# Changing a nanobody against shikimate kinase

Target, shikimate kinase: MKLVIIFGPQASGKMTIGHALEKSTELKLFHNHMTIELLAPYFGFSSEMWRLATKFRQEIFEAAADSGLYGMIFTYVWAFDLQNDWDYIDSVCTIIEERGGEVYFVELETALEERLERNKTPHRLQHKPSKRDTARSEQNLLTTMEQHRLNSHEGEITRERYIRIDNTHLSADEAAQRIKEEFQL

Starting nanobody: QVQLQESGGGLVQAGGSLRLTCALSERAVFLYNVGWFRQPPGKEREFVASLDGDDDSTHYTDSVKGRFTISRDNAENTLYLQMNSLKTEDTAVYYCAAARGDGLDPDSPEVYWGQGTQVTVSS

The two are predicted to dock like this:
Amino acid sequence: MKLVIIFGPQASGKMTIGHALEKSTELKLFHNHMTIELLAPYFGFSSEMWRLATKFRQEIFEAAADSGLYGMIFTYVWAFDLQNDWDYIDSVCTIIEERGGEVYFVELETALEERLERNKTPHRLQHKPSKRDTARSEQNLLTTMEQHRLNSHEGEITRERYIRIDNTHLSADEAAQRIKEEFQL
Amino acid sequence: QVQLQESGGGLVQAGGSLRLTCALSERAVFLYNVGWFRQPPGKEREFVASLDGDDDSTHYTDSVKGRFTISRDNAENTLYLQMNSLKTEDTAVYYCAAARGDGLDPDSPEVYWGQGTQVTVSS
């Protein structure tokens, strides 16, 4: 089973590239909110819903790694200054690799100006934006990047199956094609 | 150690509005999932709203959808709950919550909690 982890800052295009890669390969996009969306209609946001969402996410990774599934795409905002984020990624890699799977790392770099523009989309704001809503969302994005390192330093990720893509001027389809060709997916 | 402190509760007439504020003790929680829970009189704590730290997506329990809005201001290190069109059923102690990773499971030791603020809606 192949796991492709697409990571990068907020508004770097992880989800749109993930959808494009899913469309052009046999990989299936898996977002952690999918388990919440599955369970909430039945359990609301009860303790049982949260417990099952966490359990299902882990068991889906385990079952997929033991199955004939071609692979999955997972997106993540990796703060390289937070040890917990390193530990989480290591735990996911262990689940997959102990079961004979392969993990592929895709780091997105996106120029700040392009990220600010992408951050203005209705999907990002989840409501009809006002001037104040847009300014607050932009300030939140700037503050987060000031407080966290959201891209790795050169050489910091030592895995062989790793690509860094500057997608500032790439469409989601172009970025997905580059990922597909790099890893022969 | 993350500490959370709610404020802005009080007594309000049905149909009125309140804005709850949660002050967060550390800026390192900017990527944390954050949310609001409430405990009505004589009932268990229940989910109200959440905001995902990675992609800003929001979720609301059905009874508050369209009336309540969760937001955060990272520059002020603050989480908000705007509560409009309040009903007597909204009377509860309101808690803010924060966690990195696996969502906001109220039974998880990984979730940080505030002390709570009372909201009372009179008819």

Residues are numbered sequentially along each chain, not by an antibody scheme. All structures and outcomes here are computed, and none has been measured.

The site is largely helical. The nanobody's CDR1 loop lies against target Thr144, Gln147 and His148, CDR2 meets target His33 and Val77, and CDR3 reaches target Trp50, Thr54, Arg57 and Asp85. Framework residues touch target Phe45 and Asn140.

Each round changes the working design, the best so far, and is compared with it. Residues belong to the nanobody unless marked as the target's.

## Round 1: Asp54 to Asn, Asp55 to Gly, Ser57 to Lys, Asp107 to Glu

These changes are predicted to be deleterious. Beforehand, Asp54 rests on target Val77 and Ser57 hydrogen-bonds to target His33, while Asp55 and Asp107 only graze the surface. The variant has no reliable modelled pose, so its contacts cannot explain the result.

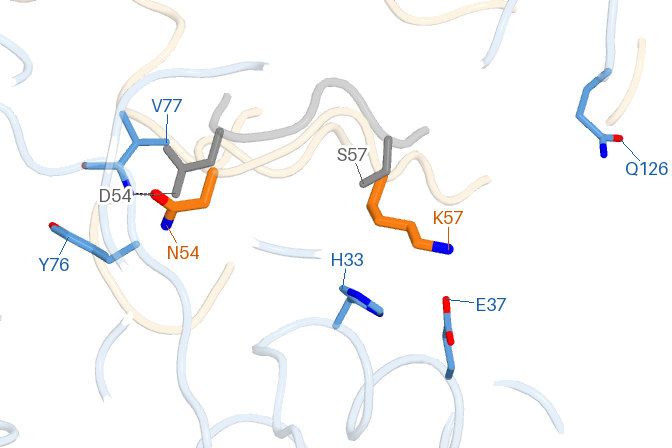
Asp54 to Asn and Ser57 to Lys near target His33 and Val77, with old side chains gray, new ones orange and target residues blue. In every panel, a dashed line is a polar contact in that particular model; the discussion ignores those that don't recur across predictions.

## Round 2: Phe30 to Ile, Asp52 to Ala, Ser57 to Leu, Pro106 to Ala

Predicted affinity decreases. Ala and Leu cannot supply the hydrogen bonds that Asp52 and Ser57 make to target His33. Phe30 and Pro106 also lie in the interface, though, and with the new pose uncertain, the cause stays open.

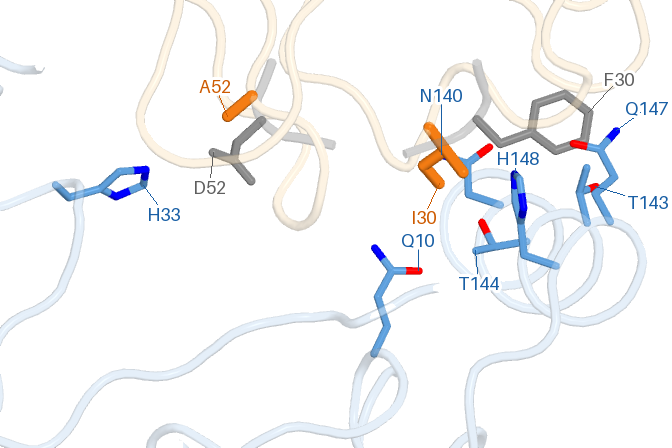
Phe30 to Ile and Asp52 to Ala, with target His33, Thr144 and Gln147.

## Round 3: Phe30 to Ser

Predicted affinity increases greatly. The Phe30 ring lies against target Thr143, Thr144 and Gln147, all polar, whereas Ser30 hydrogen-bonds to the latter two. A small hydroxyl group probably suits this patch better than a bulky ring. Elsewhere, the Asn74 backbone gains a hydrogen bond to target Gln147, and CDR3 adds packing against target Arg51 and Thr54. Ser30 enters the working design.

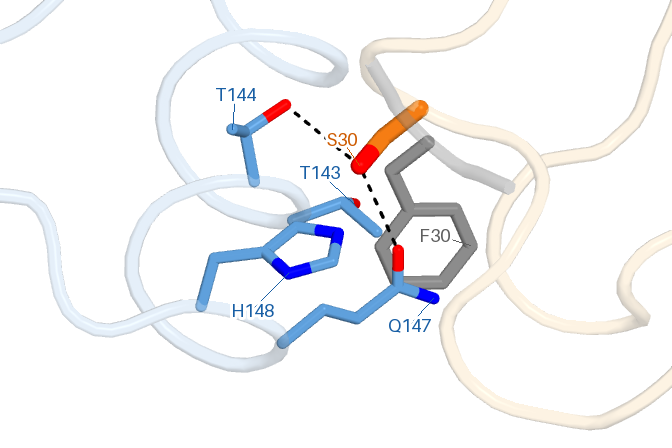
Phe30 to Ser beside target Thr143, Thr144, Gln147 and His148.

## Round 4: Arg27 to Lys, Gly53 to Arg, Leu104 to Glu, Asp105 to Phe

This set is predicted to impair binding severely. Of the original residues, only Asp105 makes substantial contact, against target Trp50, Arg51 and Thr54. Larger side chains at 53 and 105 might crowd the interface, but no dependable pose emerges to show it.

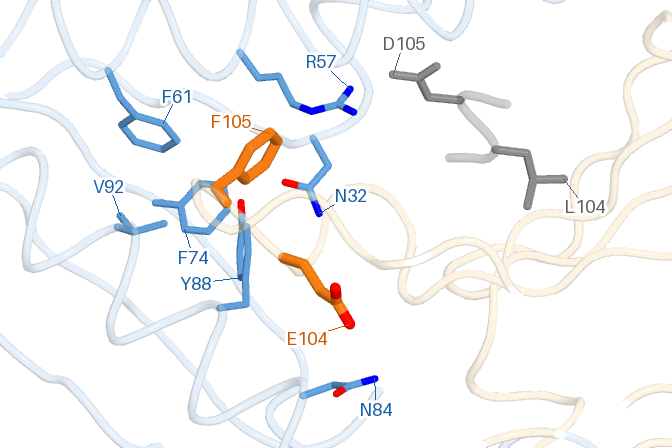
Asp105 to Phe and Leu104 to Glu laid onto the earlier design's pose, with target Asn32, Arg57 and Tyr88.

## Round 5: Asp56 to Tyr, Arg100 to Lys

The pair scores far below the working design. Lys100 keeps arginine's salt bridge to target Asp85 and its hydrogen bond to the backbone of target Val77. Tyr56 settles against target Asn140, which Asp56 only brushes. These contacts do not account for the drop.

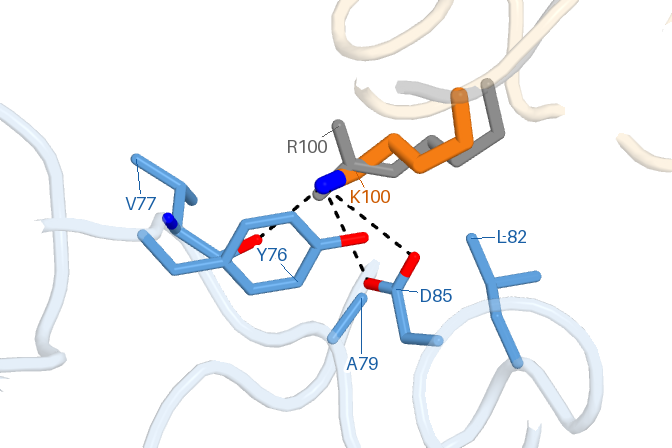
Arg100 to Lys near target Val77 and Asp85.

## Round 6: Ser57 to Phe, Asp102 to Pro, Gly103 to Leu, Val111 to Thr

Together these are predicted to be beneficial. Gly103 hardly reaches the target, but Leu103 lies against target Ile36, Ala53, Thr54 and Arg57. Pro102 gives up aspartate's salt bridge to target Arg57 and hydrogen bond to target Asn32, resting instead on target Arg57 and Tyr88. Ser57 has no stable contact by now, while Phe57 meets target His33 and Gln126. Position 111 stays out of contact.

Added nonpolar packing plausibly outweighs the lost polar bonds, but the pose also shifts, and no single change can take the credit. All four are carried forward.

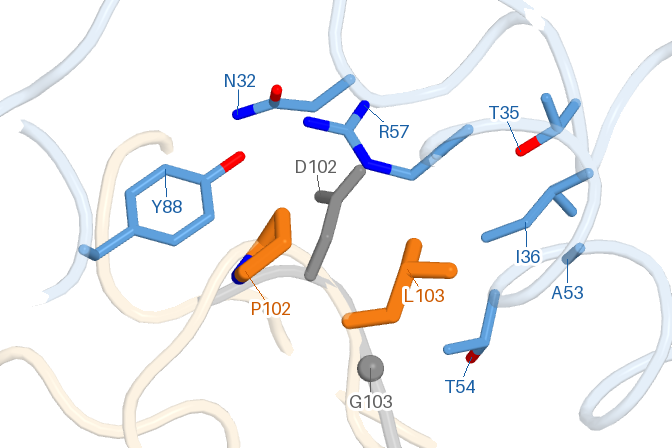
Asp102 to Pro and Gly103 to Leu among target Ile36, Ala53, Thr54, Arg57 and Tyr88.

## Round 7: Arg27 to Asn, Leu31 to Tyr, Asp55 to His, Thr58 to Leu

Predicted affinity decreases sharply. In the working design, Leu31 nestles against target Val77, Thr144 and His148, while Arg27, Asp55 and Thr58 hydrogen-bond to target Gln147, His33 and Gln126, respectively. The variant cannot be placed with confidence, so which disturbance matters is unknown.

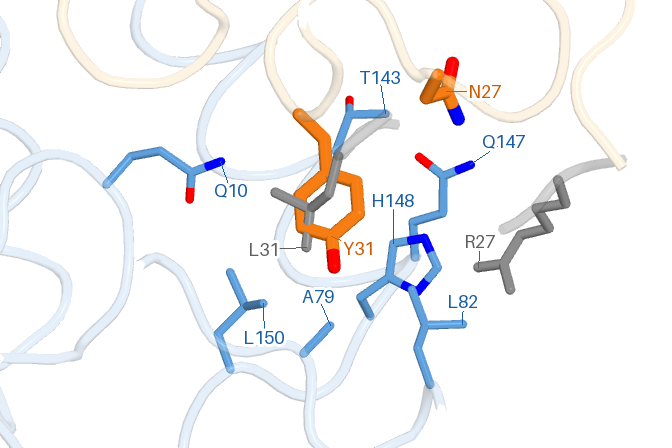
Leu31 to Tyr and Arg27 to Asn near target Gln147, His148 and Leu150.

## Round 8: Leu103 to Ile, Leu104 to Glu

These changes are predicted to be very harmful. Ile103 loses leucine's packing on target Ile36, Ala53, Thr54 and Arg57, and Pro102 comes away from target Arg57 and Tyr88. Position 104 makes only glancing contact either way. Isoleucine branches closer to the backbone and may fit poorly, though the new charge at 104 could also unsettle the loop.

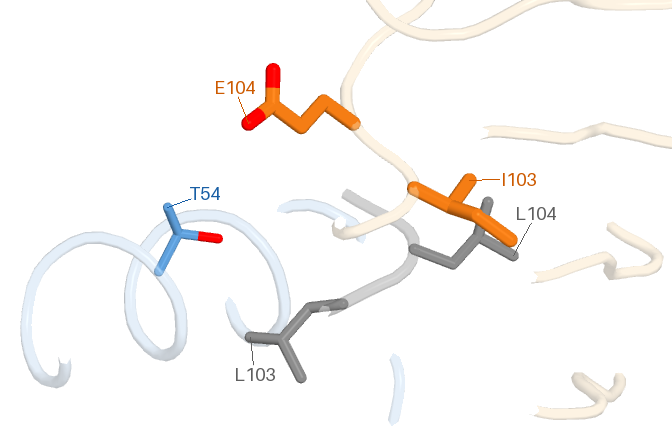
Leu103 to Ile and Leu104 to Glu near target Thr54, with the old binder laid onto the new pose.

## Round 9: Phe57 to Leu, His59 to Leu

The pair is predicted to be neutral. Leu57 still touches target His33, and Leu59 takes over histidine's packing on target Ile36 and Phe45. Contacts from positions 57 and 58 to target Gln126 disappear at no evident net cost. Rings seem dispensable here, but the working design stays as it is.

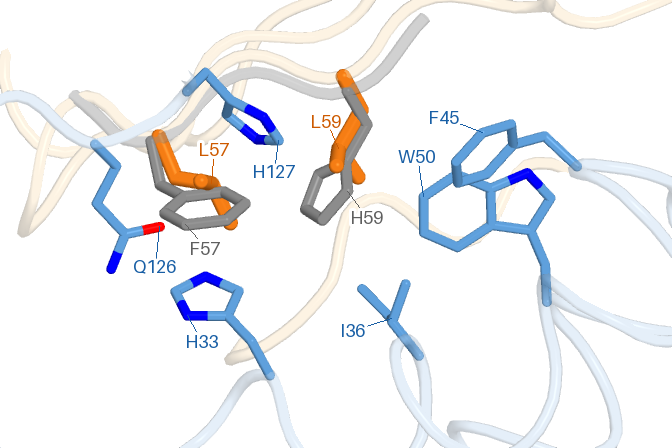
Phe57 to Leu and His59 to Leu with target His33, Ile36, Phe45 and Gln126.

## Round 10: Pro102 to Thr, Leu103 to Tyr

This variant scores below the working design. Tyr103 keeps leucine's packing partners and adds hydrogen bonds to target Thr35 and the backbone of target Asn32. Thr102 hydrogen-bonds to target Arg57 but leaves target Tyr88. Losing proline's rigidity or burying polar groups may cost more than the new bonds return.

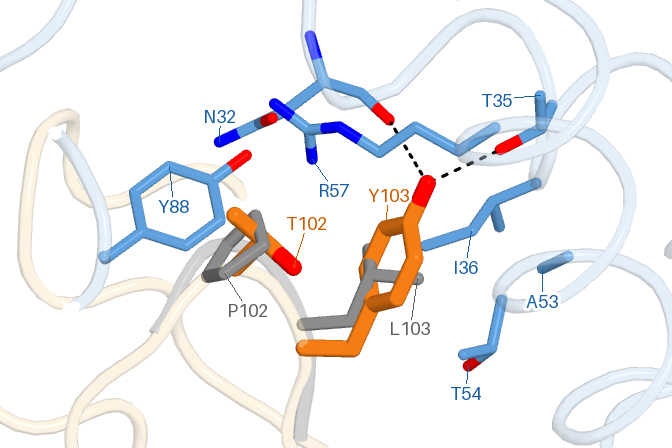
Leu103 to Tyr and Pro102 to Thr among target Asn32, Thr35, Arg57 and Tyr88.

## Round 11: Ser30 to Arg, Asp105 to Phe

The combination is predicted to be strongly deleterious. Ser30 hydrogen-bonds to target Gln147 and His148 in the current pose, whereas Arg30 only skims the target, and Leu31 slips off target Val77. Phe105 trades a hydrogen bond to target Thr54 for packing on that residue and target Trp50. The result fits a preference for a small residue at 30, although Phe105 may share the blame.

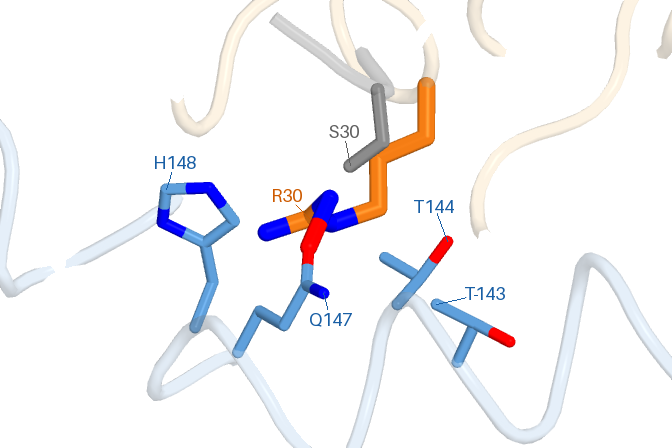
Ser30 to Arg beside target Thr144, Gln147 and His148.

## Round 12: Ala99 to Arg, Asp107 to Asn

This pair is predicted to improve binding. Asp107 scarcely touches target Ser47, but Asn107 hydrogen-bonds to both its side chain and its backbone. An amide can donate hydrogen bonds as well as accept them, which may explain the fit. Position 99 has no lasting contact before or after, though an indirect effect remains possible. Both changes join the working design.

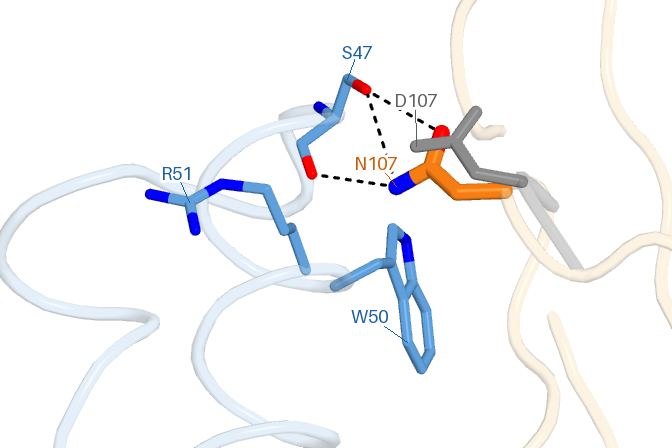
Asp107 to Asn near target Ser47, Trp50 and Arg51.

## Round 13: Arg27 to Lys, Arg100 to Glu

Predicted affinity decreases steeply. Glu100 loses the links to target Asp85 and the backbone of target Val77, bonding to target Asn84 instead. A negative charge near that aspartate is a likely penalty. Lys27 also loses arginine's contact with target Gln147, and Asp52 lets go of target His33.

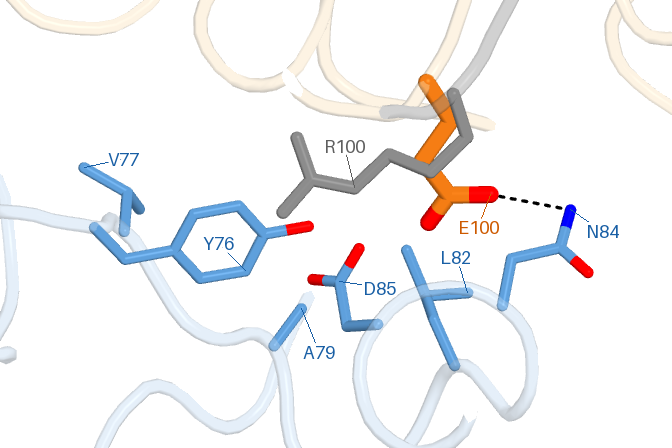
Arg100 to Glu near target Val77, Asn84 and Asp85.

## Round 14: Val34 to Leu, Asp56 to Gly, Pro102 to Asp, Asn107 to Asp

The variant scores far below the working design. Asp102 and Asp107 form salt bridges to target Arg57 and Arg51, respectively, but the hydrogen bonds from Asn107 to target Ser47 and from Asp52 to target His33 vanish. Positions 34 and 56 make little or no contact. Charges pay to shed water, so new salt bridges need not bring a net gain.

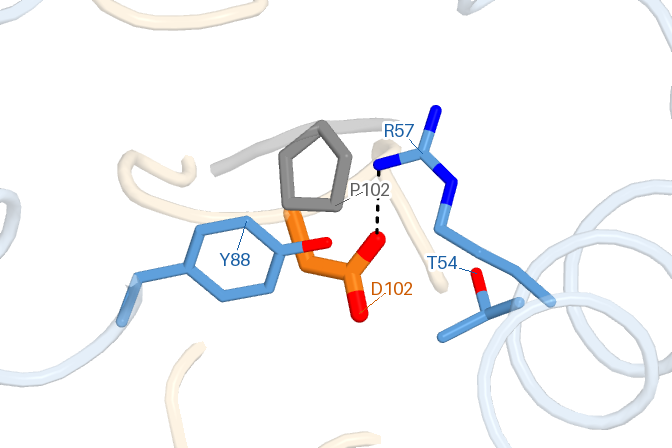
Pro102 to Asp beside target Thr54, Arg57 and Tyr88.

## Round 15: Arg27 to Phe, Asp54 to Tyr

These changes are predicted to be harmful. Tyr54 remains against target Val77 but swaps aspartate's hydrogen bond to that backbone for one to target Tyr76. Phe27 loses contact with target Gln147, and Ser30 exchanges its bonds to target Gln147 and His148 for one to target Thr144. A disturbed CDR1 may contribute to the decline.

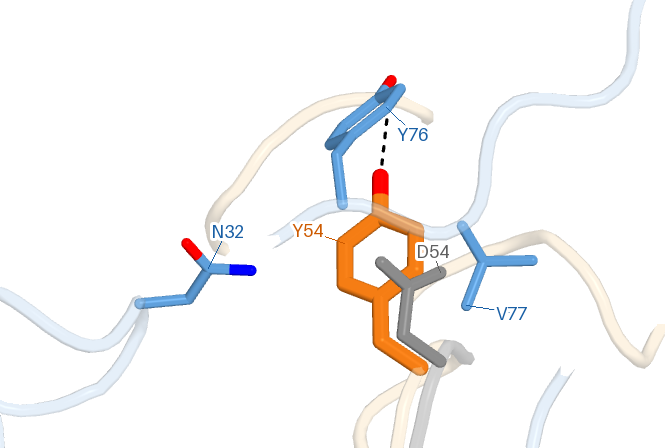
Asp54 to Tyr near target Asn32, Tyr76 and Val77.

## Round 16: Leu31 to Ile, Pro102 to Lys

The pair is predicted to impair binding greatly. Ile31 still touches target His148 but loses target Thr144. Lys102 keeps target Tyr88 but leaves target Arg57, perhaps through charge repulsion. Hydrogen bonds from Asp52 and Asn107 are lost too, suggesting effects beyond the changed positions.

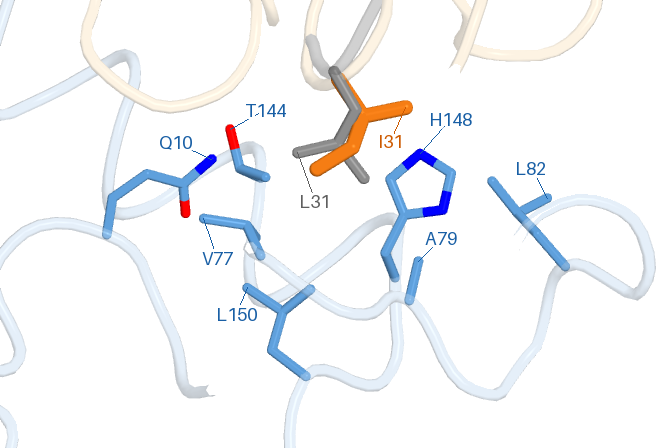
Leu31 to Ile near target Val77, Thr144 and His148.

## The resulting design

The best design overall comes from round 12: QVQLQESGGGLVQAGGSLRLTCALSERAVSLYNVGWFRQPPGKEREFVASLDGDDDFTHYTDSVKGRFTISRDNAENTLYLQMNSLKTEDTAVYYCAARRGPLLDPNSPETYWGQGTQVTVSS

It carries Ser30, Phe57, Arg99, Pro102, Leu103, Asn107 and Thr111. It scores far above the starting nanobody, and its interface is modelled with confidence.

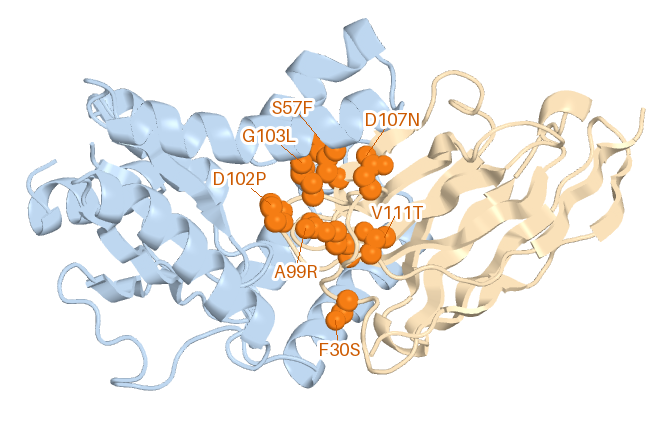
The final complex, with the target pale blue, the nanobody pale orange and side chains that differ from the start as orange spheres.

## What this target wants

The predictions most clearly favor a small hydrogen-bonding residue at 30, facing target Thr144, Gln147 and His148. Ser30 is the only change tested alone, so other preferences are inferred from combinations.

In CDR3, they favor Arg100 opposite target Asp85, compact nonpolar packing from Pro102 and Leu103 around target Ile36, Ala53, Arg57 and Tyr88, and an amide at 107 for target Ser47. In CDR2, aspartates at 52, 54 and 55 provide hydrogen bonds to target His33 and Val77, while 57 and 59 accept either their rings or leucine. Leu31 packs against target His148, and framework Phe47 and Asn74 hold target Trp50 and Asn140, respectively.

The predictions argue against bulk at 30, an acid at 100 and charged residues at 102. Even conservative swaps, such as Leu to Ile at 31 or 103 and Arg to Lys at 100, appear in variants predicted to bind far more weakly. Extra hydrogen bonds or salt bridges are no assurance of a better design when existing contacts are given up to make them.